# Fitting a minibinder to the edge of a DUF982 protein

An exposed β-strand offers backbone hydrogen bonds to almost any strand that lies beside it, so recognizing one in particular is largely a problem for the side chains. On this target, a DUF982 domain-containing protein from Labrys, they face a mixed surface of hydrocarbon, aromatic rings and scattered charges.

Target sequence: MMTHPFVGAVLFARGMGVASHVGNTEAALYYLENKWPDRKGTRHDRARRICKRTIAGEATIQEARDAFVQALAEAQFDLLDTTSSQNPRRRPRNH

Starting minibinder, 86 residues: ENVHRMKKGNYILEYNKDYQALSIYKNGKKKMELFIEPDEESLSKIKRLGKSASIKSIGDNLYIRFYDVKLTIPKKEILDFIRKAQ

Structure prediction before any mutation:
Amino acid sequence: MMTHPFVGAVLFARGMGVASHVGNTEAALYYLENKWPDRKGTRHDRARRICKRTIAGEATIQEARDAFVQALAEAQFDLLDTTSSQNPRRRPRNH
Amino acid sequence: ENVHRMKKGNYILEYNKDYQALSIYKNGKKKMELFIEPDEESLSKIKRLGKSASIKSIGDNLYIRFYDVKLTIPKKEILDFIRKAQ
Repeated sequence: MMTHPFVGAVLFARGMGVASHVGNTEAALYYLENKWPDRKGTRHDRARRICKRTIAGEATIQEARDAFVQALAEAQFDLLDTTSSQNPRRRPRNH
Repeated sequence: ENVHRMKKGNYILEYNKDYQALSIYKNGKKKMELFIEPDEESLSKIKRLGKSASIKSIGDNLYIRFYDVKLTIPKKEILDFIRKAQ
């Protein structure tokens, strides 16, 4: 495998602009380095570092995905897959 | 030259092999950009539902909905298109 695929892709947009579907760590790193808004914060820096580490085998793919999502939130992208935030739930047992 | 295009109804699909991105144009305007691996497994795993968009792989088809984009396309057609660009 030539890439580090996310288990679940990230779907996002900035306002009414182009929607992006990013499904692997390499694409996330490309986006962070080449398509990011001018104002870059600490979560952007962290996501870049973690994506690079994941590609080098030094961090997990899930760590890269989580860092990328946090960077998108910091930069105020709309996360278009918010239904993926539907958490599994266990109902408390009363008996 | 490094870009391959196909027409699907009112849409133009464009593939850039340099960064493995599929772009969807409607009426000359870019609407979506999908960074996905060019294989059936990656396409078959696509399932995203959101506030204004969904991308689903169901049976032989990929269903793409984003604002005024309503595109249904066979996965084989996408794969053939992408592999031709390789």

All structures and binding effects here are model predictions, and none is an experimental measurement.

The binder's fourth strand pairs with the target's backbone at A19 and H21, while neighboring strands and loops reach toward target L11, L80 and D81. Each mutant is made from the template, the best design so far, and compared with it.

## 1. E33R

With E33R, predicted affinity falls. Binder E33 sits in the pairing strand, where its backbone hydrogen-bonds to target A19 and H21 and its carboxylate forms a salt bridge with target K35. The mutant has no reliable modelled pose, but arginine would plausibly turn that attraction into repulsion. The template keeps E33.

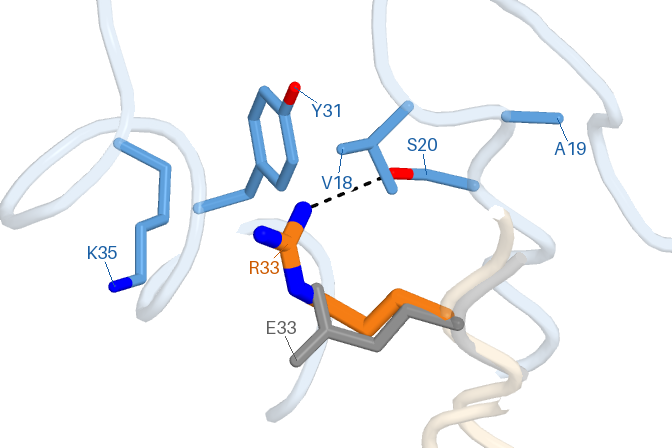
E33R near target A19, S20 and K35, with the old side chain in gray, the new one in orange and target residues in blue. These views use one predicted model apiece and draw its polar contacts as dashes; the text goes by what most predictions agree on, which may be fewer bonds.

## 2. K31I

K31I is less likely to bind, by the model, and is set aside. Binder K31, in the same strand, makes a backbone hydrogen bond with target A19. Isoleucine could in principle make that bond too and usually suits strands, yet the mutant cannot be placed with confidence. The known contacts do not explain the loss.

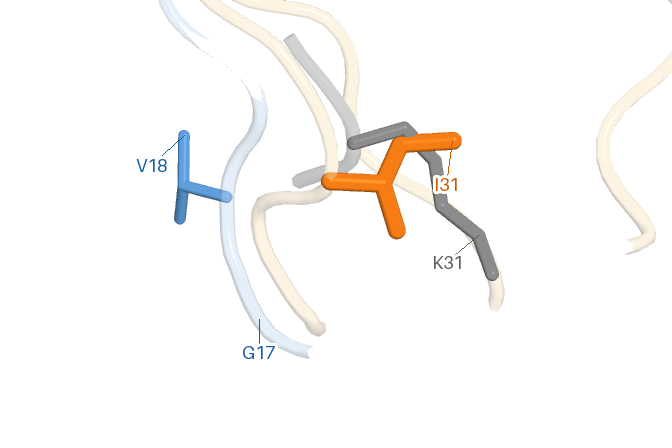
K31I beside target G17 and V18.

## 3. M32F

Predicted affinity rises sharply with M32F. The binder's methionine, midway along the pairing strand, rests against target A19, whereas phenylalanine also reaches L11 and H21. A broad, rigid ring probably covers this largely nonpolar patch better than a thin, flexible chain. Nearby, binder R48 gains contact with target H21, and binder F66 with target V18. This mutant becomes the template.

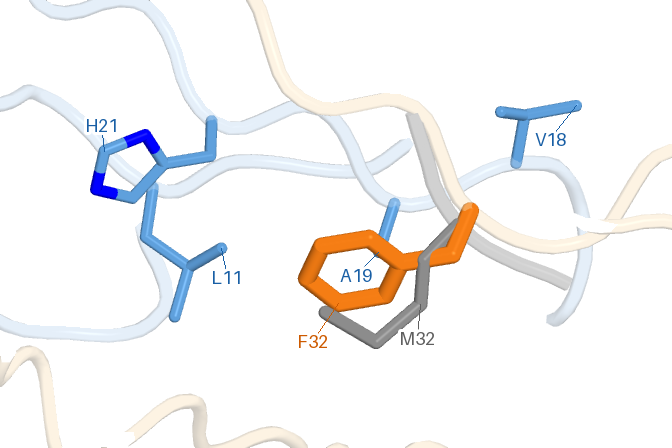
M32F with target L11, A19 and H21.

## 4. R48N

R48N improves predicted binding. In the binder's fifth strand, R48 forms a salt bridge with target D81 but also lies near the positive charge of target R65.

Asparagine keeps the hydrogen bond to the backbone of target A9 and the contacts with L11 and D81, and it hydrogen-bonds to both H21 and D81. A compact amide that can donate and accept hydrogen bonds, with no repulsion from R65, seems to be worth more than the salt bridge. N48 joins F32 in the template.

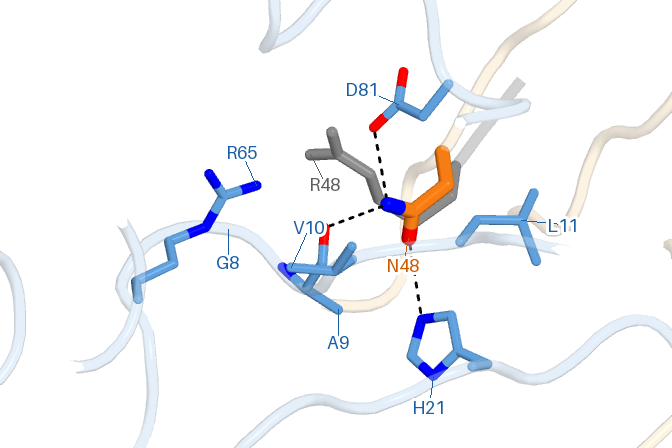
R48N among target A9, L11, H21, R65 and D81.

## 5. Y67R

Predicted binding is essentially unchanged by Y67R. This binder loop position touches target M16 with either side chain, so an aromatic ring appears unnecessary for that contact. Elsewhere, binder F32 picks up a contact with target H21, while binder I55 and F66 lose theirs with target H21 and G17, respectively. The template retains Y67.

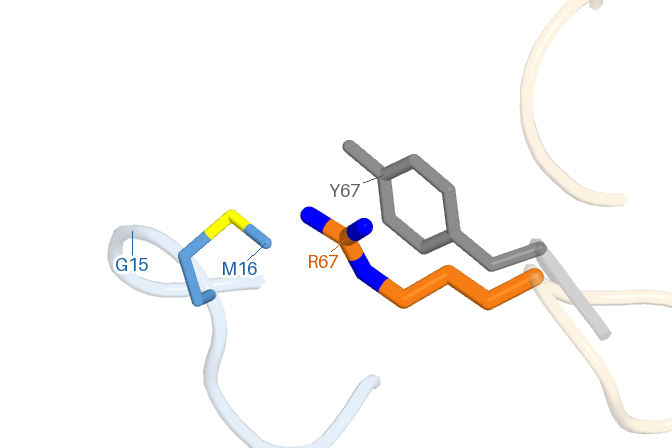
Y67R next to target G15 and M16.

## 6. E37A

E37A causes a large drop in predicted affinity. From the loop after the pairing strand, binder E37 hydrogen-bonds to target T3 and lies against it. Alanine keeps no consistent contact with the target, and a new contact between binder E33 and target S20 does not compensate. A methyl group is probably too short to hold this end of the interface, and E37 stays.

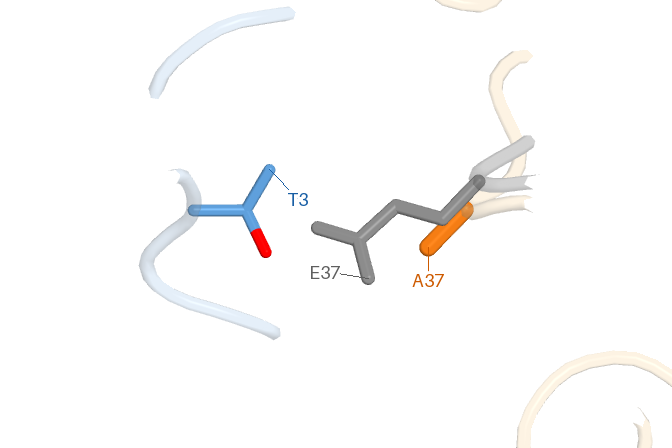
E37A opposite target T3.

## 7. A53I

The A53I mutant is much less likely to bind, by the model. Binder A53, in the sixth strand, sits against target L80, but isoleucine meets target L11 and D81 instead. Among other shifts, binder F32 loses target L11, and binder N48 loses its hydrogen bonds to target A9 and H21. The branched side chain seems to crowd its neighbors out of their contacts, so the edit is dropped.

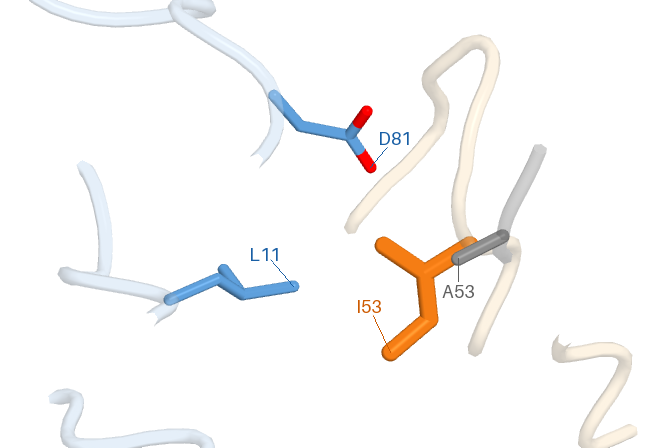
A53I near target L11 and D81, with the old binder laid onto the new pose.

## 8. I55Y

Predicted affinity is far lower for I55Y. Binder I55, also in the sixth strand, leans on target H21, which the pairing strand and binder N48 already engage. Tyrosine may be too long for so busy a spot, although the model finds no dependable pose in which to check this. Isoleucine remains.

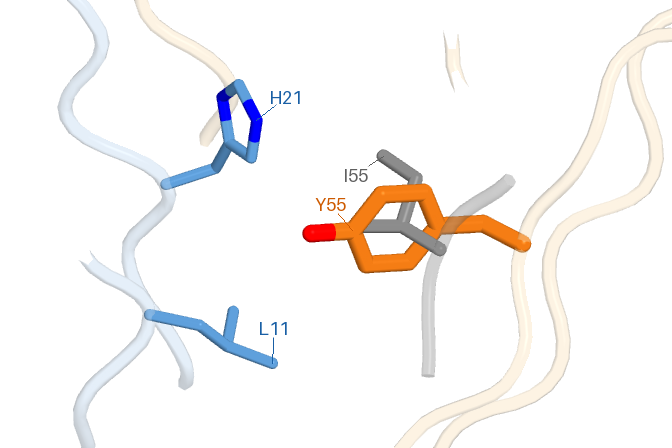
I55Y beside target L11 and H21.

## 9. Y67W

Y67W reduces predicted binding. Where the binder's tyrosine touches only target M16, tryptophan spreads across A13, M16, G17 and A19. Meanwhile binder F66 loses target G17 and L80, although binder F32 gains target H21. The indole may be taking over surface that F66 already covers, a reminder that a wider footprint for one residue can cost its neighbor. The edit is not kept.

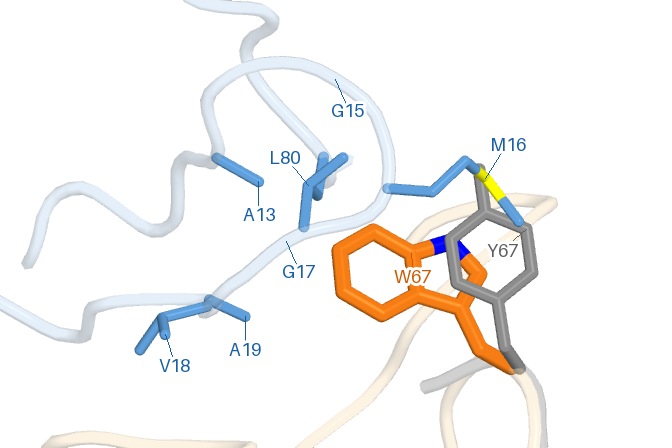
Y67W with target A13, M16, G17, A19 and L80.

## 10. F66Y

Predicted affinity is higher with F66Y. In the binder's seventh strand, phenylalanine contacts target A13, G17, A19 and L80. Tyrosine gives up A13 and L80, holds on to G17 and A19, and adds a hydrogen bond to the backbone of G17. The new hydroxyl probably earns the gain by satisfying a polar group in the target's loop. The template now carries M32F+R48N+F66Y.

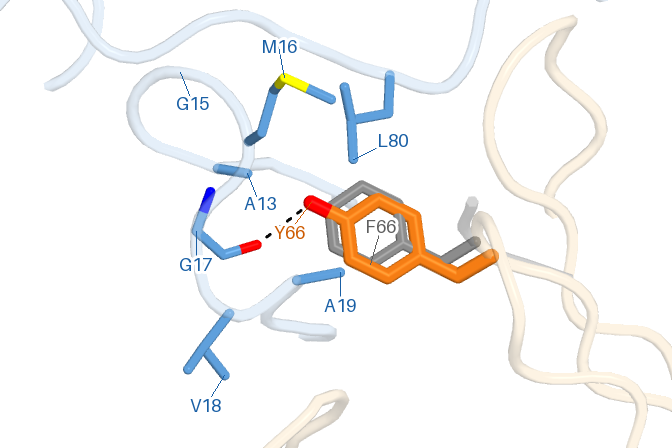
F66Y among target A13, G17, A19 and L80.

## 11. F35M

F35M leaves predicted affinity about where it was. At the end of the pairing strand, binder F35 touches target V22 and K35 along with the helix residues A27, Y30 and Y31. Methionine retains only A27 and Y30, plus the backbone hydrogen bond to target H21. That pairing and some hydrophobic cover for the helix may be enough. With nothing gained, F35 stays.

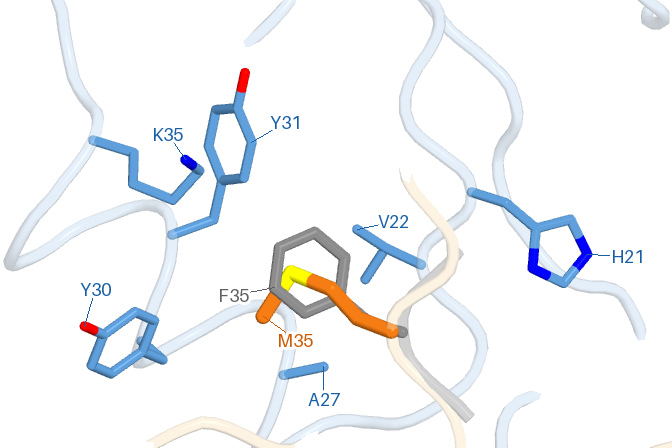
F35M facing target H21, V22, A27, Y30 and Y31.

## 12. L49Y

With L49Y, predicted binding holds roughly steady. Binder L49, in the fifth strand, uses its backbone to hydrogen-bond with target D81 and T82. Tyrosine only grazes the target loop from L80 to T83, and those bonds are no longer evident. The contacts do not explain why this costs so little. The template keeps leucine.

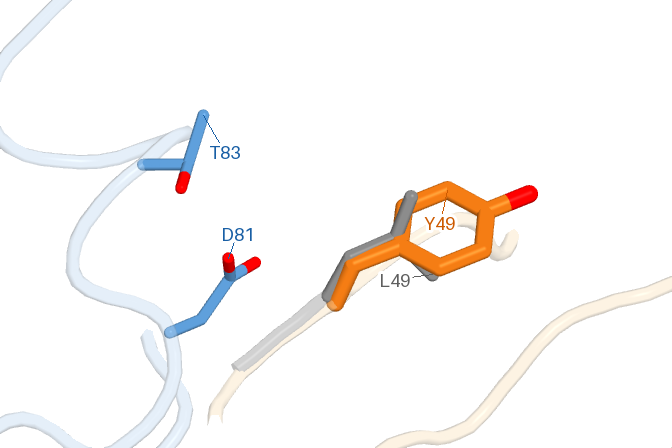
L49Y near target D81 and T83.

## 13. N48H

Predicted affinity falls with N48H. Histidine still lies against target L11 and D81, but it lacks the hydrogen bonds that binder N48 makes to target A9, H21 and D81. Being polar is apparently not sufficient, as the ring probably cannot put its donors and acceptors where the amide does. N48 is retained.

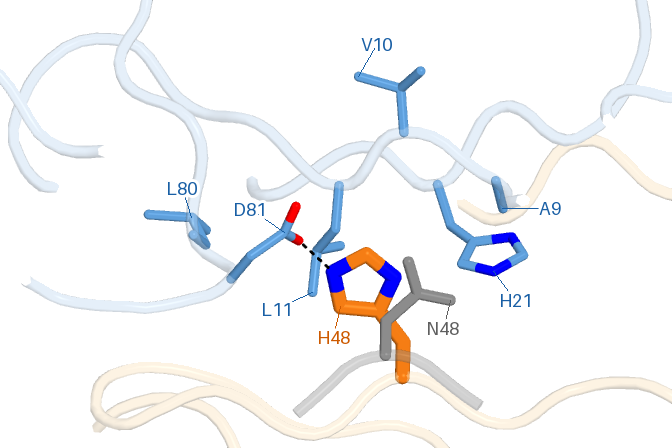
N48H among target A9, L11, H21 and D81.

## 14. E37H

E37H makes little difference to predicted binding. In the current template, binder E37 touches target T3 without the earlier hydrogen bond, and histidine does likewise. Set beside the alanine result, this suggests that the position needs enough length to reach T3 more than it needs a negative charge. The template is left as it is.

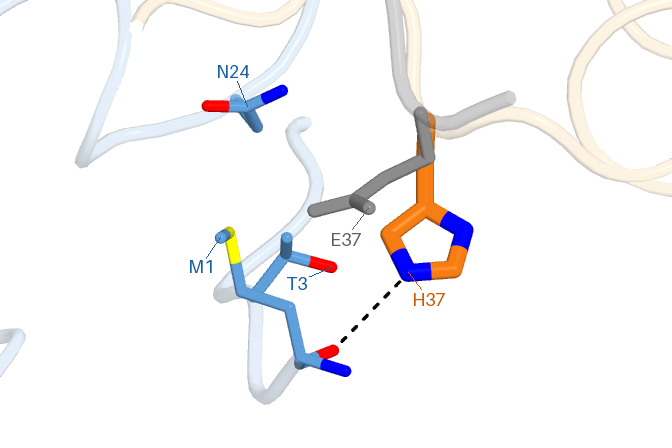
E37H with target M1, T3 and N24.

## 15. S52Y

The S52Y mutant is about as likely to bind as the template, by the model. Serine in this binder loop just brushes target L80, and tyrosine finds no lasting partner on the target. Binder I55 also slips off target H21. The ring presumably adds little because it covers no target surface, and it is not carried forward.

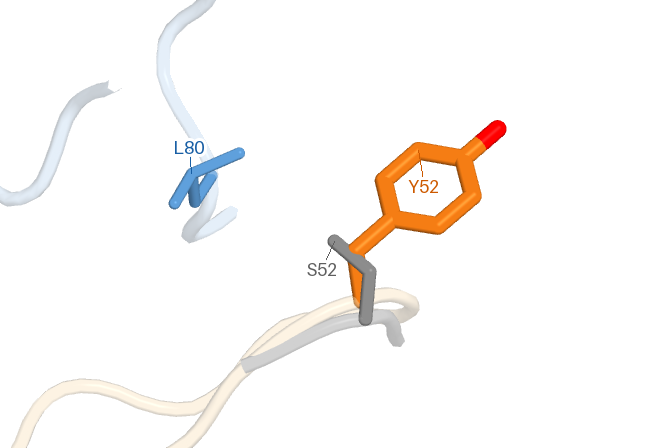
S52Y near target L80.

## 16. K51R

Predicted affinity hardly moves with K51R. Binder K51, in the same loop, now makes only glancing contact with target L80 and T82, and arginine only with L80. Exchanging one long, positive side chain for another at the rim probably changes little that the target encounters. Lysine stays.

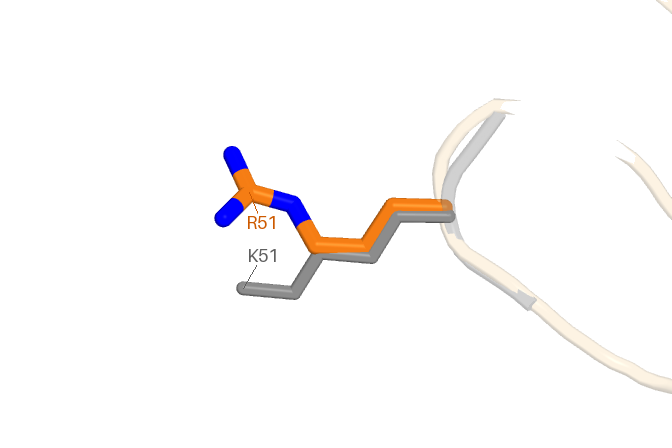
Close-up of K51R, with no target residue near enough to be drawn.

## 17. N48P

N48P greatly reduces predicted binding. Proline loses the hydrogen bonds to target A9, H21 and D81 and makes no stable contact of its own. Binder L49 now lies against target A9, L11 and D81 but loses its backbone bond to T82, and binder F35 loses target K35. Proline has neither a polar side chain nor a backbone NH, and its ring likely distorts the strand as well. The edit is discarded.

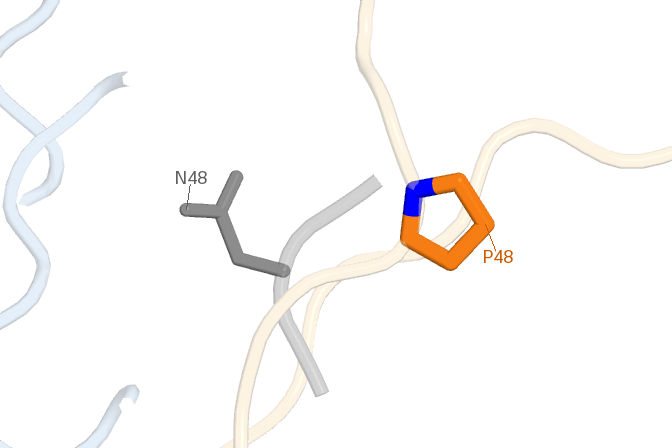
N48P with the old binder laid onto the new pose and no target residue near enough to be drawn.

## What this target wants

The best design overall is M32F+R48N+F66Y. Its predicted affinity is much higher than that of the starting binder, and its interface is modelled with confidence.

Final sequence: ENVHRMKKGNYILEYNKDYQALSIYKNGKKKFELFIEPDEESLSKIKNLGKSASIKSIGDNLYIRYYDVKLTIPKKEILDFIRKAQ

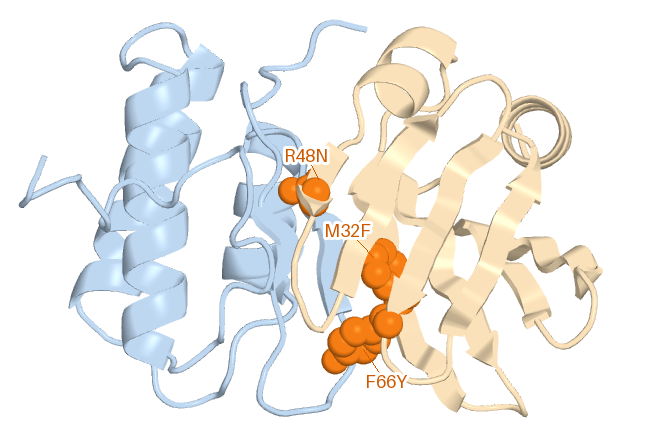
The final complex, with the target in pale blue, the binder in pale orange and the side chains that differ from the start as orange spheres.

The predictions favor a binder that pairs its backbone with target A19 and H21 through positions 31, 33 and 35. Along that strand, they favor keeping lysine at 31, an aromatic ring at 32 over target L11 and A19, and glutamate at 33 opposite target K35. Position 35 accepts either phenylalanine or methionine against the target's helix.

Around the strand, the model prefers well-placed polar groups: asparagine at binder position 48 to link target A9, H21 and D81, and tyrosine at 66 to bond with the backbone of target G17. Binder position 37 appears to need a side chain that reaches target T3, such as glutamate or histidine. The edits tried at 49, 51 and 52 have little predicted effect.

The predictions argue against reversing the charge at binder position 33, shortening 37 to alanine, or replacing N48 with histidine or, above all, proline. They also disfavor extra bulk beside established contacts, so 53 is best left small, 55 as isoleucine and 67 free of tryptophan.